# Fitting a helical minibinder to a bacterial CoA-binding domain

A surface that mixes aromatic rings and methionines with charged side chains makes two demands: a binder must cover the nonpolar groups, yet leave the polar ones a partner or access to water. Such is the site on this target, a bacterial CoA-binding domain-containing protein. All structures and outcomes here are computed, and none has been tested experimentally.

Target sequence: MKIVLVGASNDRKKYWNIILRDLISKWHTVIPVNAKENEIEWIKCYRNISLIEELFDVINIVTPSEITLEILKQANELWYKKIWCQPWSSDNMVKKYLTDNDFDYIVDACIMMEKIN

Starting minibinder: DPESEKLITLVFYTLAFLFQLIRKGVKISKSTVKDVLDILDKIMKREAEEYGAYDSYAEFLFFAKFVEEKFAKNQ

In silico complex, binder last:
Amino acid sequence: MKIVLVGASNDRKKYWNIILRDLISKWHTVIPVNAKENEIEWIKCYRNISLIEELFDVINIVTPSEITLEILKQANELWYKKIWCQPWSSDNMVKKYLTDNDFDYIVDACIMMEKIN
Amino acid sequence: DPESEKLITLVFYTLAFLFQLIRKGVKISKSTVKDVLDILDKIMKREAEEYGAYDSYAEFLFFAKFVEEKFAKNQ
């Protein structure tokens, strides 16, 4: 799969970086998104999901829930409707927004532990 | 420090795996969940104090709280 990962970090001790390395080890393509970085683990990093110029399958979000909501508002405007929120990246407001705006979503599941095609 | 990175990576895999078992309805005793989380907390606390991994420890605490909440809902 080609997976956009929002919440990117070059700190190899951070959960986001662990997820990135896990997905690559399973032969997925990862598109990192981080407002502060141009490159993560030798992969080009976009500052914002609006700047992505390639096709992808899903947006995986690993941010605090209030940041997640901001990302989802952007994703909705861009018609990116396939969302995966890591376990602590959603709350009741995020879940309501996902439902109210007809997203195709997974919440409360860690992408490292799920079988993905 | 490469050893600290490896240990923290293992902690997050263990935590994510525990969460996955709970999410899939695998029966796990309350004492087992507590014991695993306490062990992982002790490791992360030490990594924060010795290697400055306070940001990682904060992420661990958020995730661990979420695991506990999911476990409680599933009881």

The 75-residue binder meets the target with helices 1 and 3. Every change is made in the binder, and each mutant is compared with the current lead, initially the starting design.

## Ser56Gln/Phe63Leu

Problem: On helix 3, Ser56 hydrogen-bonds to the backbone of target Lys13, while Phe63 rests against target Tyr15, Pro87 and Trp88. What do glutamine and leucine do in their places?

Solution: The mutant ranks lower. It has no reliable modeled placement, so contacts cannot show which change is responsible.

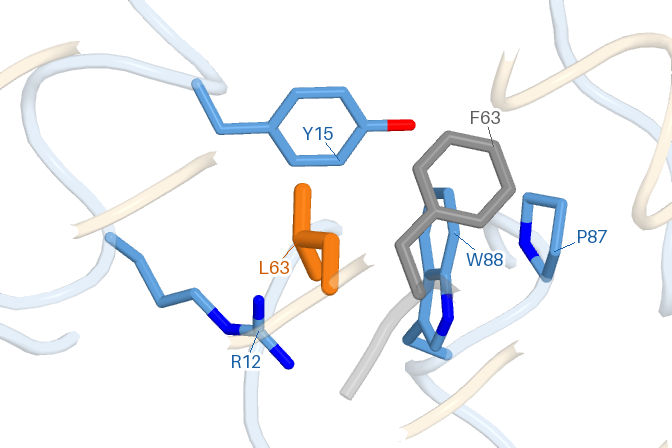
Phe63Leu near target Arg12, Tyr15, Pro87 and Trp88, with the old side chain gray, the new one orange and target residues blue. These views use one predicted model apiece and draw its polar contacts as dashes; some don't hold up in repeat predictions, and the text doesn't count them.

## Glu59Ser

Problem: Glu59, on helix 3, forms a salt bridge with target Lys14, touches target Trp88 and hydrogen-bonds to the backbone of target Tyr15. How does serine compare?

Solution: Predicted binding is weaker, and the binding geometry becomes uncertain. Serine, short and neutral, probably cannot keep contacts that help position this version of the binder.

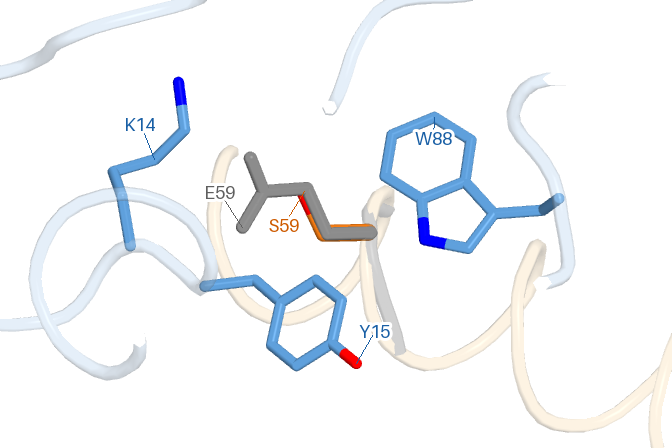
Glu59Ser, overlaid on the earlier pose, with target Lys14, Tyr15 and Trp88.

## Arg23Trp/Phe63Gln

Problem: Arg23, on helix 1, pairs with target Glu114 and bonds to the backbone of target Asp108. Phe63 covers target Tyr15, Pro87 and Trp88. What if the first becomes aromatic and the second polar?

Solution: This pair ranks lower, with no dependable pose. Losing either the charge or the ring could be the cause.

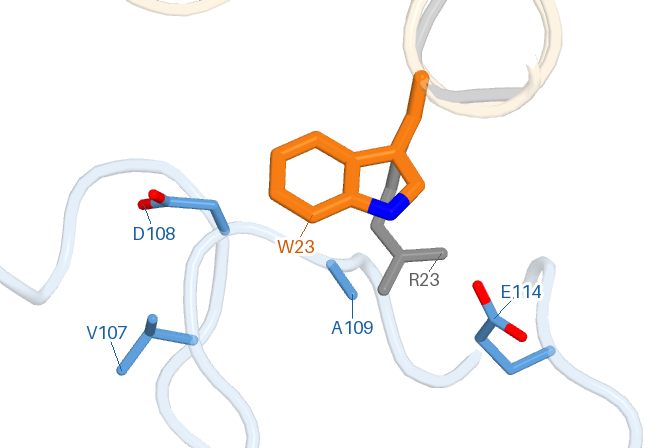
Arg23Trp, overlaid on the earlier pose, with target Val107, Asp108, Ala109 and Glu114.

## Ala16Trp

Problem: Ala16, on helix 1, lies against target Cys110 and Met113. What does a much larger nonpolar side chain do here?

Solution: It weakens predicted binding. No convincing complex emerges, possibly because the indole needs more room than the site offers.

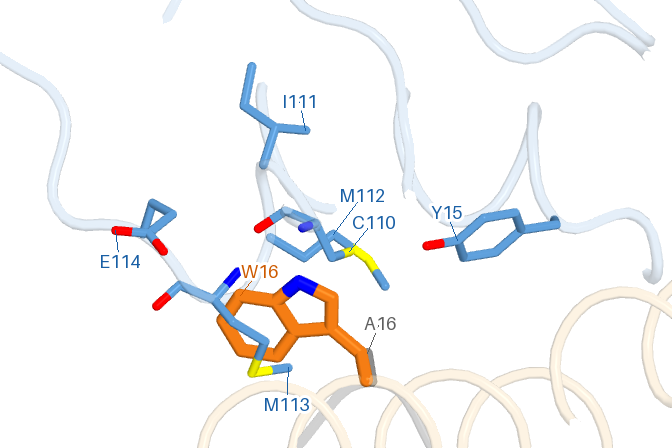
Ala16Trp, overlaid on the earlier pose, with target Tyr15, Cys110, Met112 and Met113.

## Glu5Arg/Ala16Tyr/Phe19Tyr

Problem: Along helix 1, Glu5 pairs with target Arg12, Ala16 touches target Cys110 and Met113, and Phe19 meets target Pro87 and Asp108. How do a charge reversal and two tyrosines fare?

Solution: They rank lower, and the binder's placement is unresolved. Crowding at position 16 is again plausible, though the other changes may contribute.

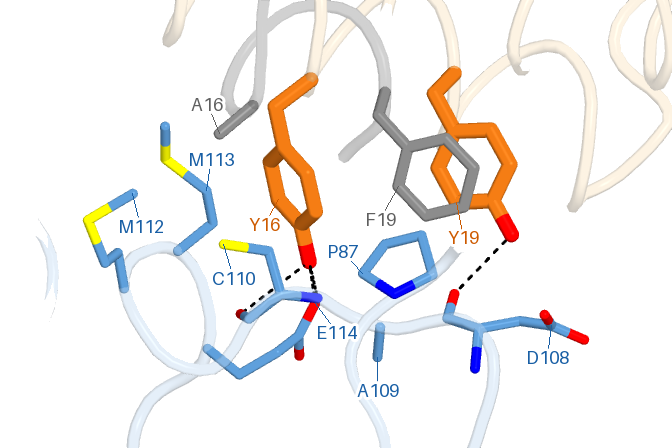
Ala16Tyr/Phe19Tyr with target Pro87, Asp108, Cys110 and Met113.

## Gln20Ser

Problem: Gln20, on helix 1, hydrogen-bonds to the target's Glu114 and Met113 backbone. What follows from shortening it to serine?

Solution: Predicted binding is stronger, and this mutant becomes the current lead. Ser20 still touches target Met113 but makes neither bond. The contacts do not explain the gain; perhaps those bonds never repaid the cost of immobilizing a flexible side chain.

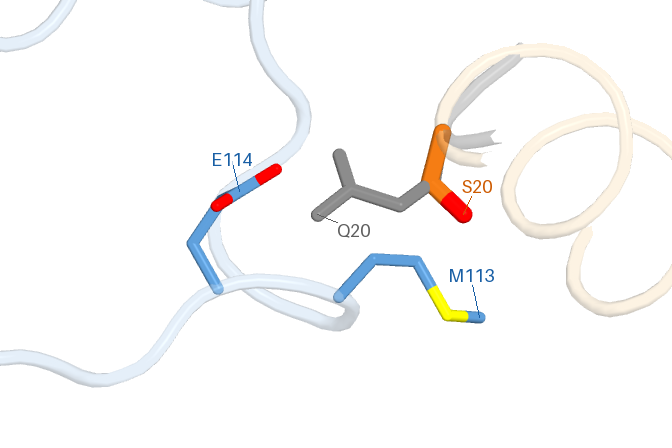
Gln20Ser beside target Met113 and Glu114.

## Phe12Ile/Glu59Asn

Problem: Phe12, on helix 1, sits against target Tyr15 and Ile18, and Glu59 engages the target's Lys14 and Tyr15 backbone. How do isoleucine and asparagine compare?

Solution: The mutant ranks lower. Ile12 keeps the same neighbors, while Asn59 retains the backbone bond without the salt bridge. The smaller nonpolar surface or the missing charge may be responsible.

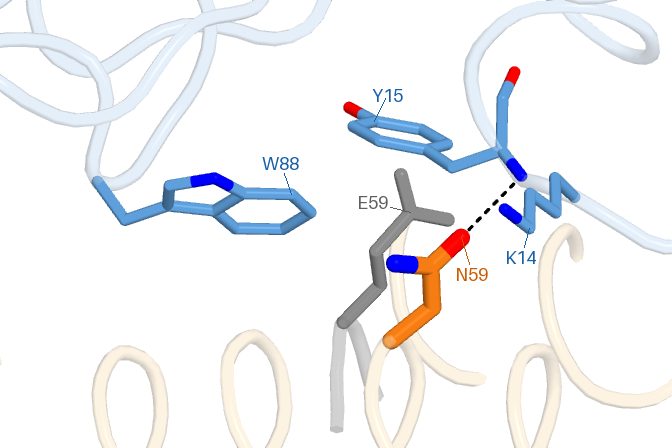
Glu59Asn with target Lys14, Tyr15 and Trp88.

## Glu59Asp/Phe63Leu/Phe66Gln

Problem: Glu59 reaches target Lys14 and Tyr15, while Phe63 and Phe66, further along helix 3, share target Pro87 and Trp88. What happens with a shorter acid and neither ring?

Solution: Binding is predicted to weaken. Asp59 keeps the salt bridge but loses the backbone bond, Leu63 and Gln66 both miss target Pro87, and binder Phe19 leaves target Asp108. Thinner coverage of the proline is one likely cost.

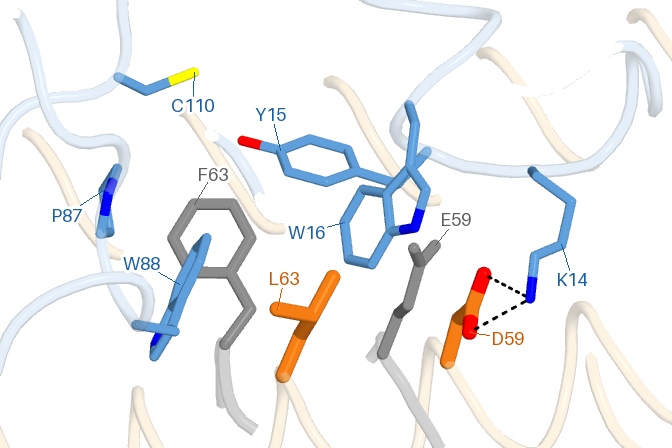
Glu59Asp/Phe63Leu with target Lys14, Tyr15, Pro87 and Trp88.

## Tyr13Gly

Problem: Tyr13, on helix 1, hydrogen-bonds to target Asp22 and leans on target Met112 and Met113. What is the effect of removing its side chain?

Solution: The design ranks lower. Gly13 only grazes target Met113. Lost packing and hydrogen bonding probably matter, and glycine may also loosen the helix.

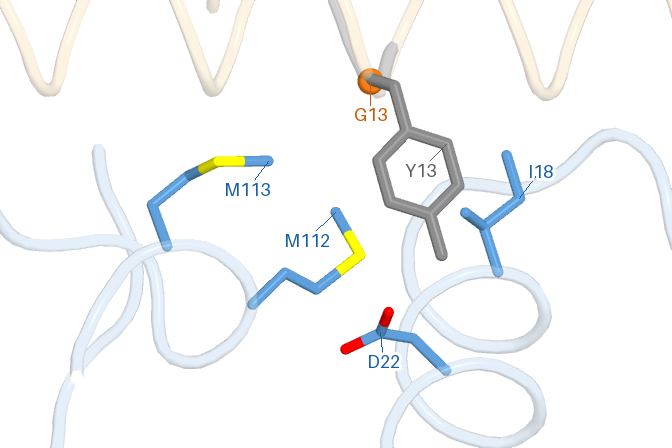
Tyr13Gly with target Ile18, Asp22, Met112 and Met113.

## Pro2Asp/Phe19Gln

Problem: Pro2, at the start of helix 1, has no lasting target contact, whereas Phe19 touches target Pro87 and Asp108. What if both become polar?

Solution: The mutant ranks higher, and both changes carry forward. Gln19 hydrogen-bonds to the backbone of target Asp108, and binder Lys70 now pairs with that aspartate, close to target Lys95. Asp2 has no steady partner. The new bonds may help, as may an acid near the helix's amino terminus, but their effects cannot be separated.

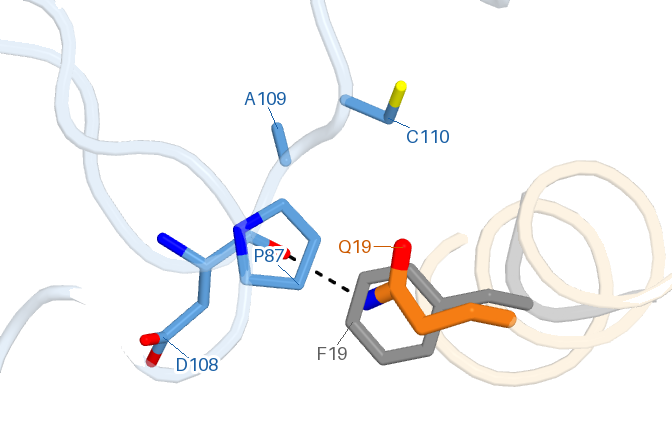
Phe19Gln with target Pro87, Asp108, Ala109 and Cys110.

## Phe12His/Tyr13Leu

Problem: Phe12 contacts target Tyr15 and Ile18, and Tyr13 spans target Asp22, Met112 and Met113. How do histidine and leucine perform?

Solution: Predicted binding is weaker. His12 keeps the same partners, but Leu13 reaches only target Met112. This fits a role for tyrosine's bond to target Asp22, although histidine's polarity may also cost something.

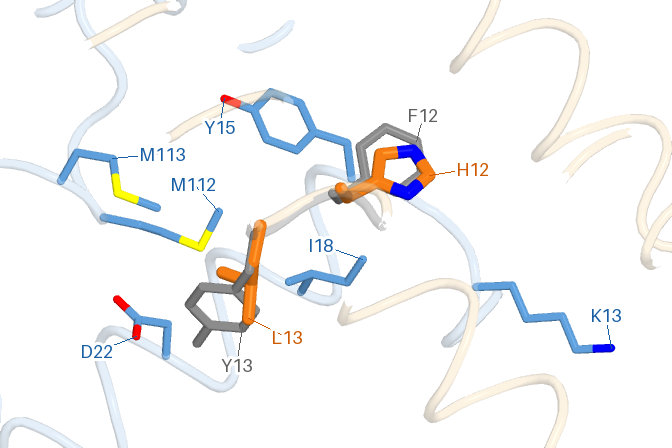
Phe12His/Tyr13Leu with target Tyr15, Ile18, Asp22, Met112 and Met113.

## Lys70Gln

Problem: Lys70, on helix 3, forms a salt bridge with target Asp108 but sits near the like charge of target Lys95. What does neutralizing it do?

Solution: It strengthens predicted binding, giving a new lead. Gln70 merely brushes target Asp108, while binder Gln19 gains contact with target Pro87 and binder Lys24 pairs with target Glu114. Reduced repulsion and these added contacts plausibly outweigh the lost bridge.

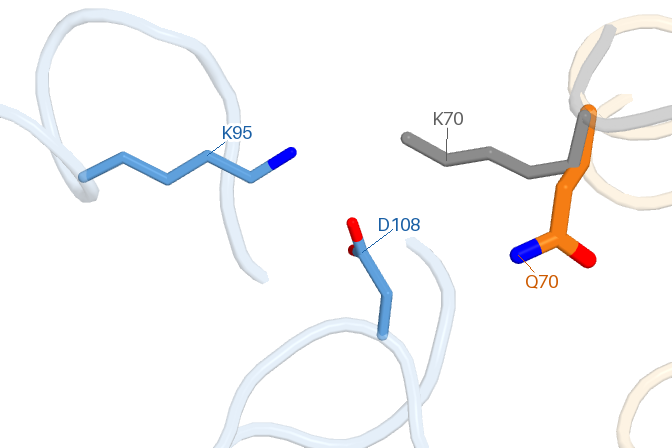
Lys70Gln with target Lys95 and Asp108.

## Glu59Leu

Problem: In the current lead, Glu59 lies against target Lys14, Tyr15 and Trp88 and bonds to that tyrosine's backbone. How does a nonpolar replacement fare?

Solution: Leucine ranks lower. It touches target Lys14 and Trp16 without the backbone bond, and binder Ser4 loses its hydrogen bond to target Lys13. Leucine may shield a polar backbone group from water while offering it no partner.

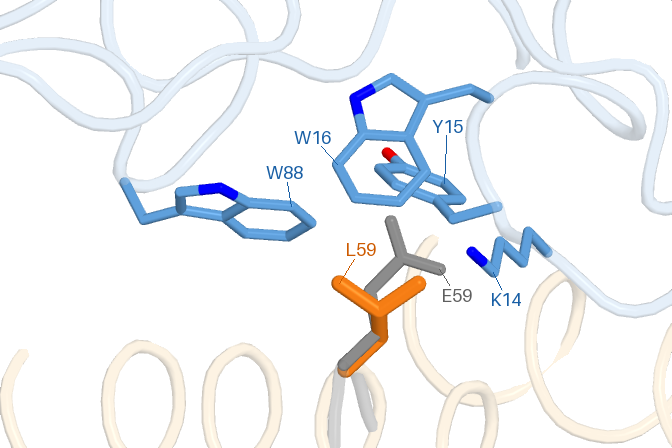
Glu59Leu with target Lys14, Tyr15, Trp16 and Trp88.

## Ala16Ser/Glu59Gly/Phe63Tyr

Problem: Ala16 meets target Cys110 and Met113, Glu59 bonds to the backbone of target Tyr15, and Phe63 covers target Tyr15, Pro87 and Trp88. What comes of adding two hydroxyls and removing the acidic side chain?

Solution: The combination ranks higher and becomes the current lead. Ser16 and Tyr63 preserve the earlier packing, and Tyr63 adds a hydrogen bond to target Tyr15. Gly59 hardly reaches the target. Binder Glu5 trades target Arg12 for salt bridges with target Lys14 and Arg21, and binder Ile8 also meets that lysine. The new bond and rearranged charges may more than replace the glutamate, but no single change can be credited.

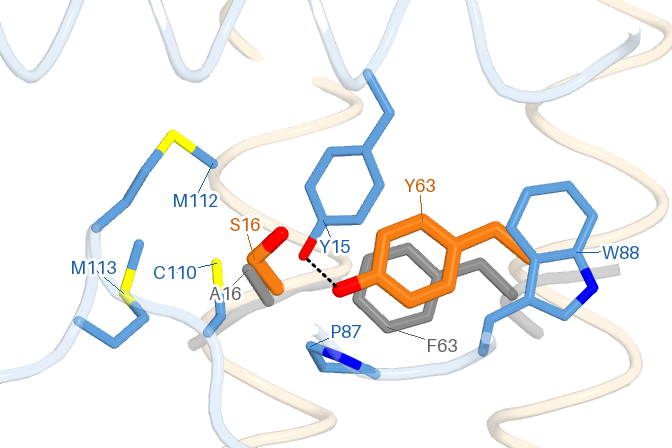
Ala16Ser/Phe63Tyr with target Tyr15, Pro87, Trp88, Cys110 and Met113.

## Gly59Glu/Tyr63Phe

Problem: Gly59 skims target Asp11 and Trp88, and Tyr63 bonds to target Tyr15. What if both revert while Ser16 stays?

Solution: Predicted binding weakens. Glu59 regains its backbone bond, but the hydroxyl's bond disappears, as do the bridges from binder Glu5 to target Lys14 and Arg21. Gly59 and Tyr63 thus appear useful as a pair, with their separate shares unknown.

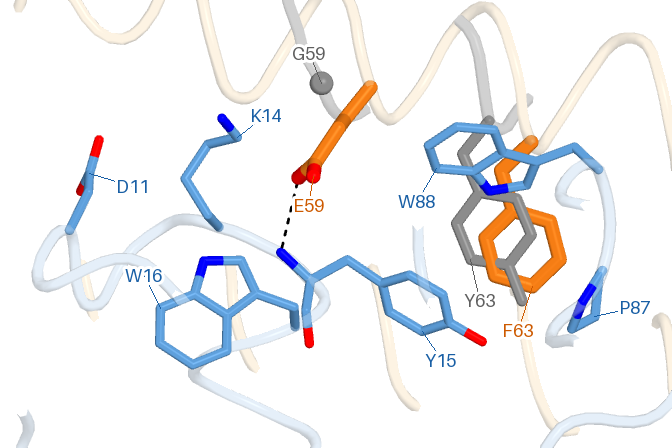
Gly59Glu/Tyr63Phe with target Asp11, Lys14, Tyr15, Pro87 and Trp88.

## Ser16Met/Asp38Lys

Problem: Ser16 sits against target Cys110 and Met113, while Asp38, on helix 2, makes no consistent target contact. What do methionine and lysine bring?

Solution: The mutant ranks far lower. Met16 reaches target Tyr15, Ile18, Cys110 and Met112, and binder Arg23 gains a bridge to target Glu114. However, target Tyr15 loses its packing with binder Phe12 and its bond to binder Tyr63. Methionine probably crowds these neighbors, though Lys38, still without a partner, could act indirectly.

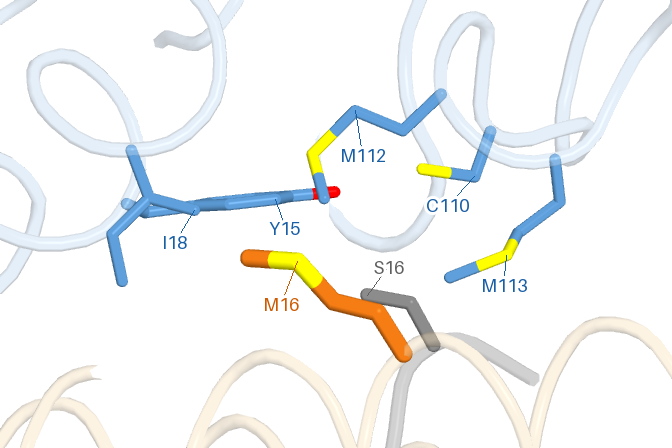
Ser16Met with target Tyr15, Ile18, Cys110, Met112 and Met113.

## Gln19Lys/Phe62Met/Phe66Lys

Problem: Gln19 bonds to the backbone of target Asp108. On helix 3, Phe62 touches target Asp11 and Trp88, and Phe66 touches target Pro87 and Trp88. How do two lysines and a methionine compare?

Solution: Predicted binding is far weaker, and no trustworthy pose remains. Removing rings and placing charges around a nonpolar patch is a likely cause.

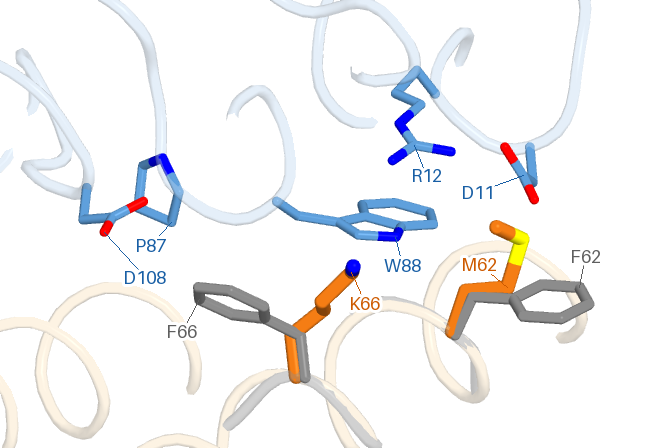
Phe62Met/Phe66Lys, overlaid on the earlier pose, with target Asp11, Pro87, Trp88 and Asp108.

## What this target wants from a binder

The best design carries Pro2Asp/Ala16Ser/Phe19Gln/Gln20Ser/Glu59Gly/Phe63Tyr/Lys70Gln. It ranks far higher than the start, and its interface is confidently predicted.

Final sequence: DDESEKLITLVFYTLSFLQSLIRKGVKISKSTVKDVLDILDKIMKREAEEYGAYDSYAGFLFYAKFVEEQFAKNQ

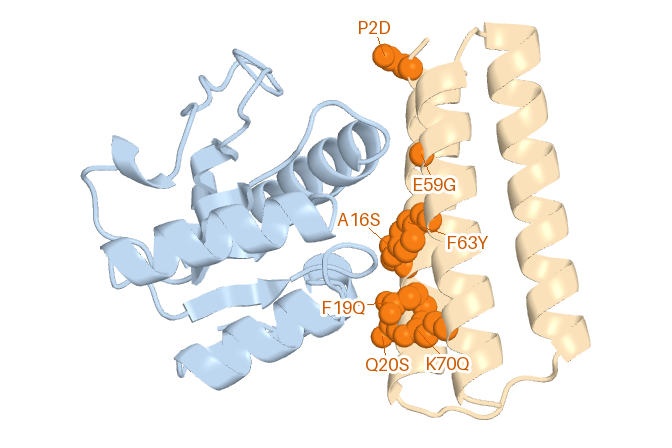
The final complex, with the target pale blue, the binder pale orange and side chains that differ from the start as orange spheres.

The predictions favor an aromatic core. Binder Phe62, Tyr63 and Phe66 gather around target Trp88, the last two also covering target Pro87. Binder Phe12 lies on target Tyr15 and Ile18, while binder Tyr13 and Tyr63 add hydrogen bonds to target Asp22 and Tyr15, respectively. Facing target Met113, small side chains are favored at binder positions 16 and 20.

Around this core, the models favor matched polar groups: binder Glu5 with target Lys14 and Arg21, binder Gln19 and Arg23 with the backbone of target Asp108, and binder Lys24 with target Glu114. Near target Lys95, neutral glutamine is preferred to lysine at binder position 70. Binder position 59 depends on context: glutamate outranks serine and leucine, yet glycine paired with Tyr63 outranks glutamate paired with Phe63.

The predictions argue against bulk at binder position 16 and against trading the core rings for aliphatic or more polar side chains, although much of that evidence comes from combined changes.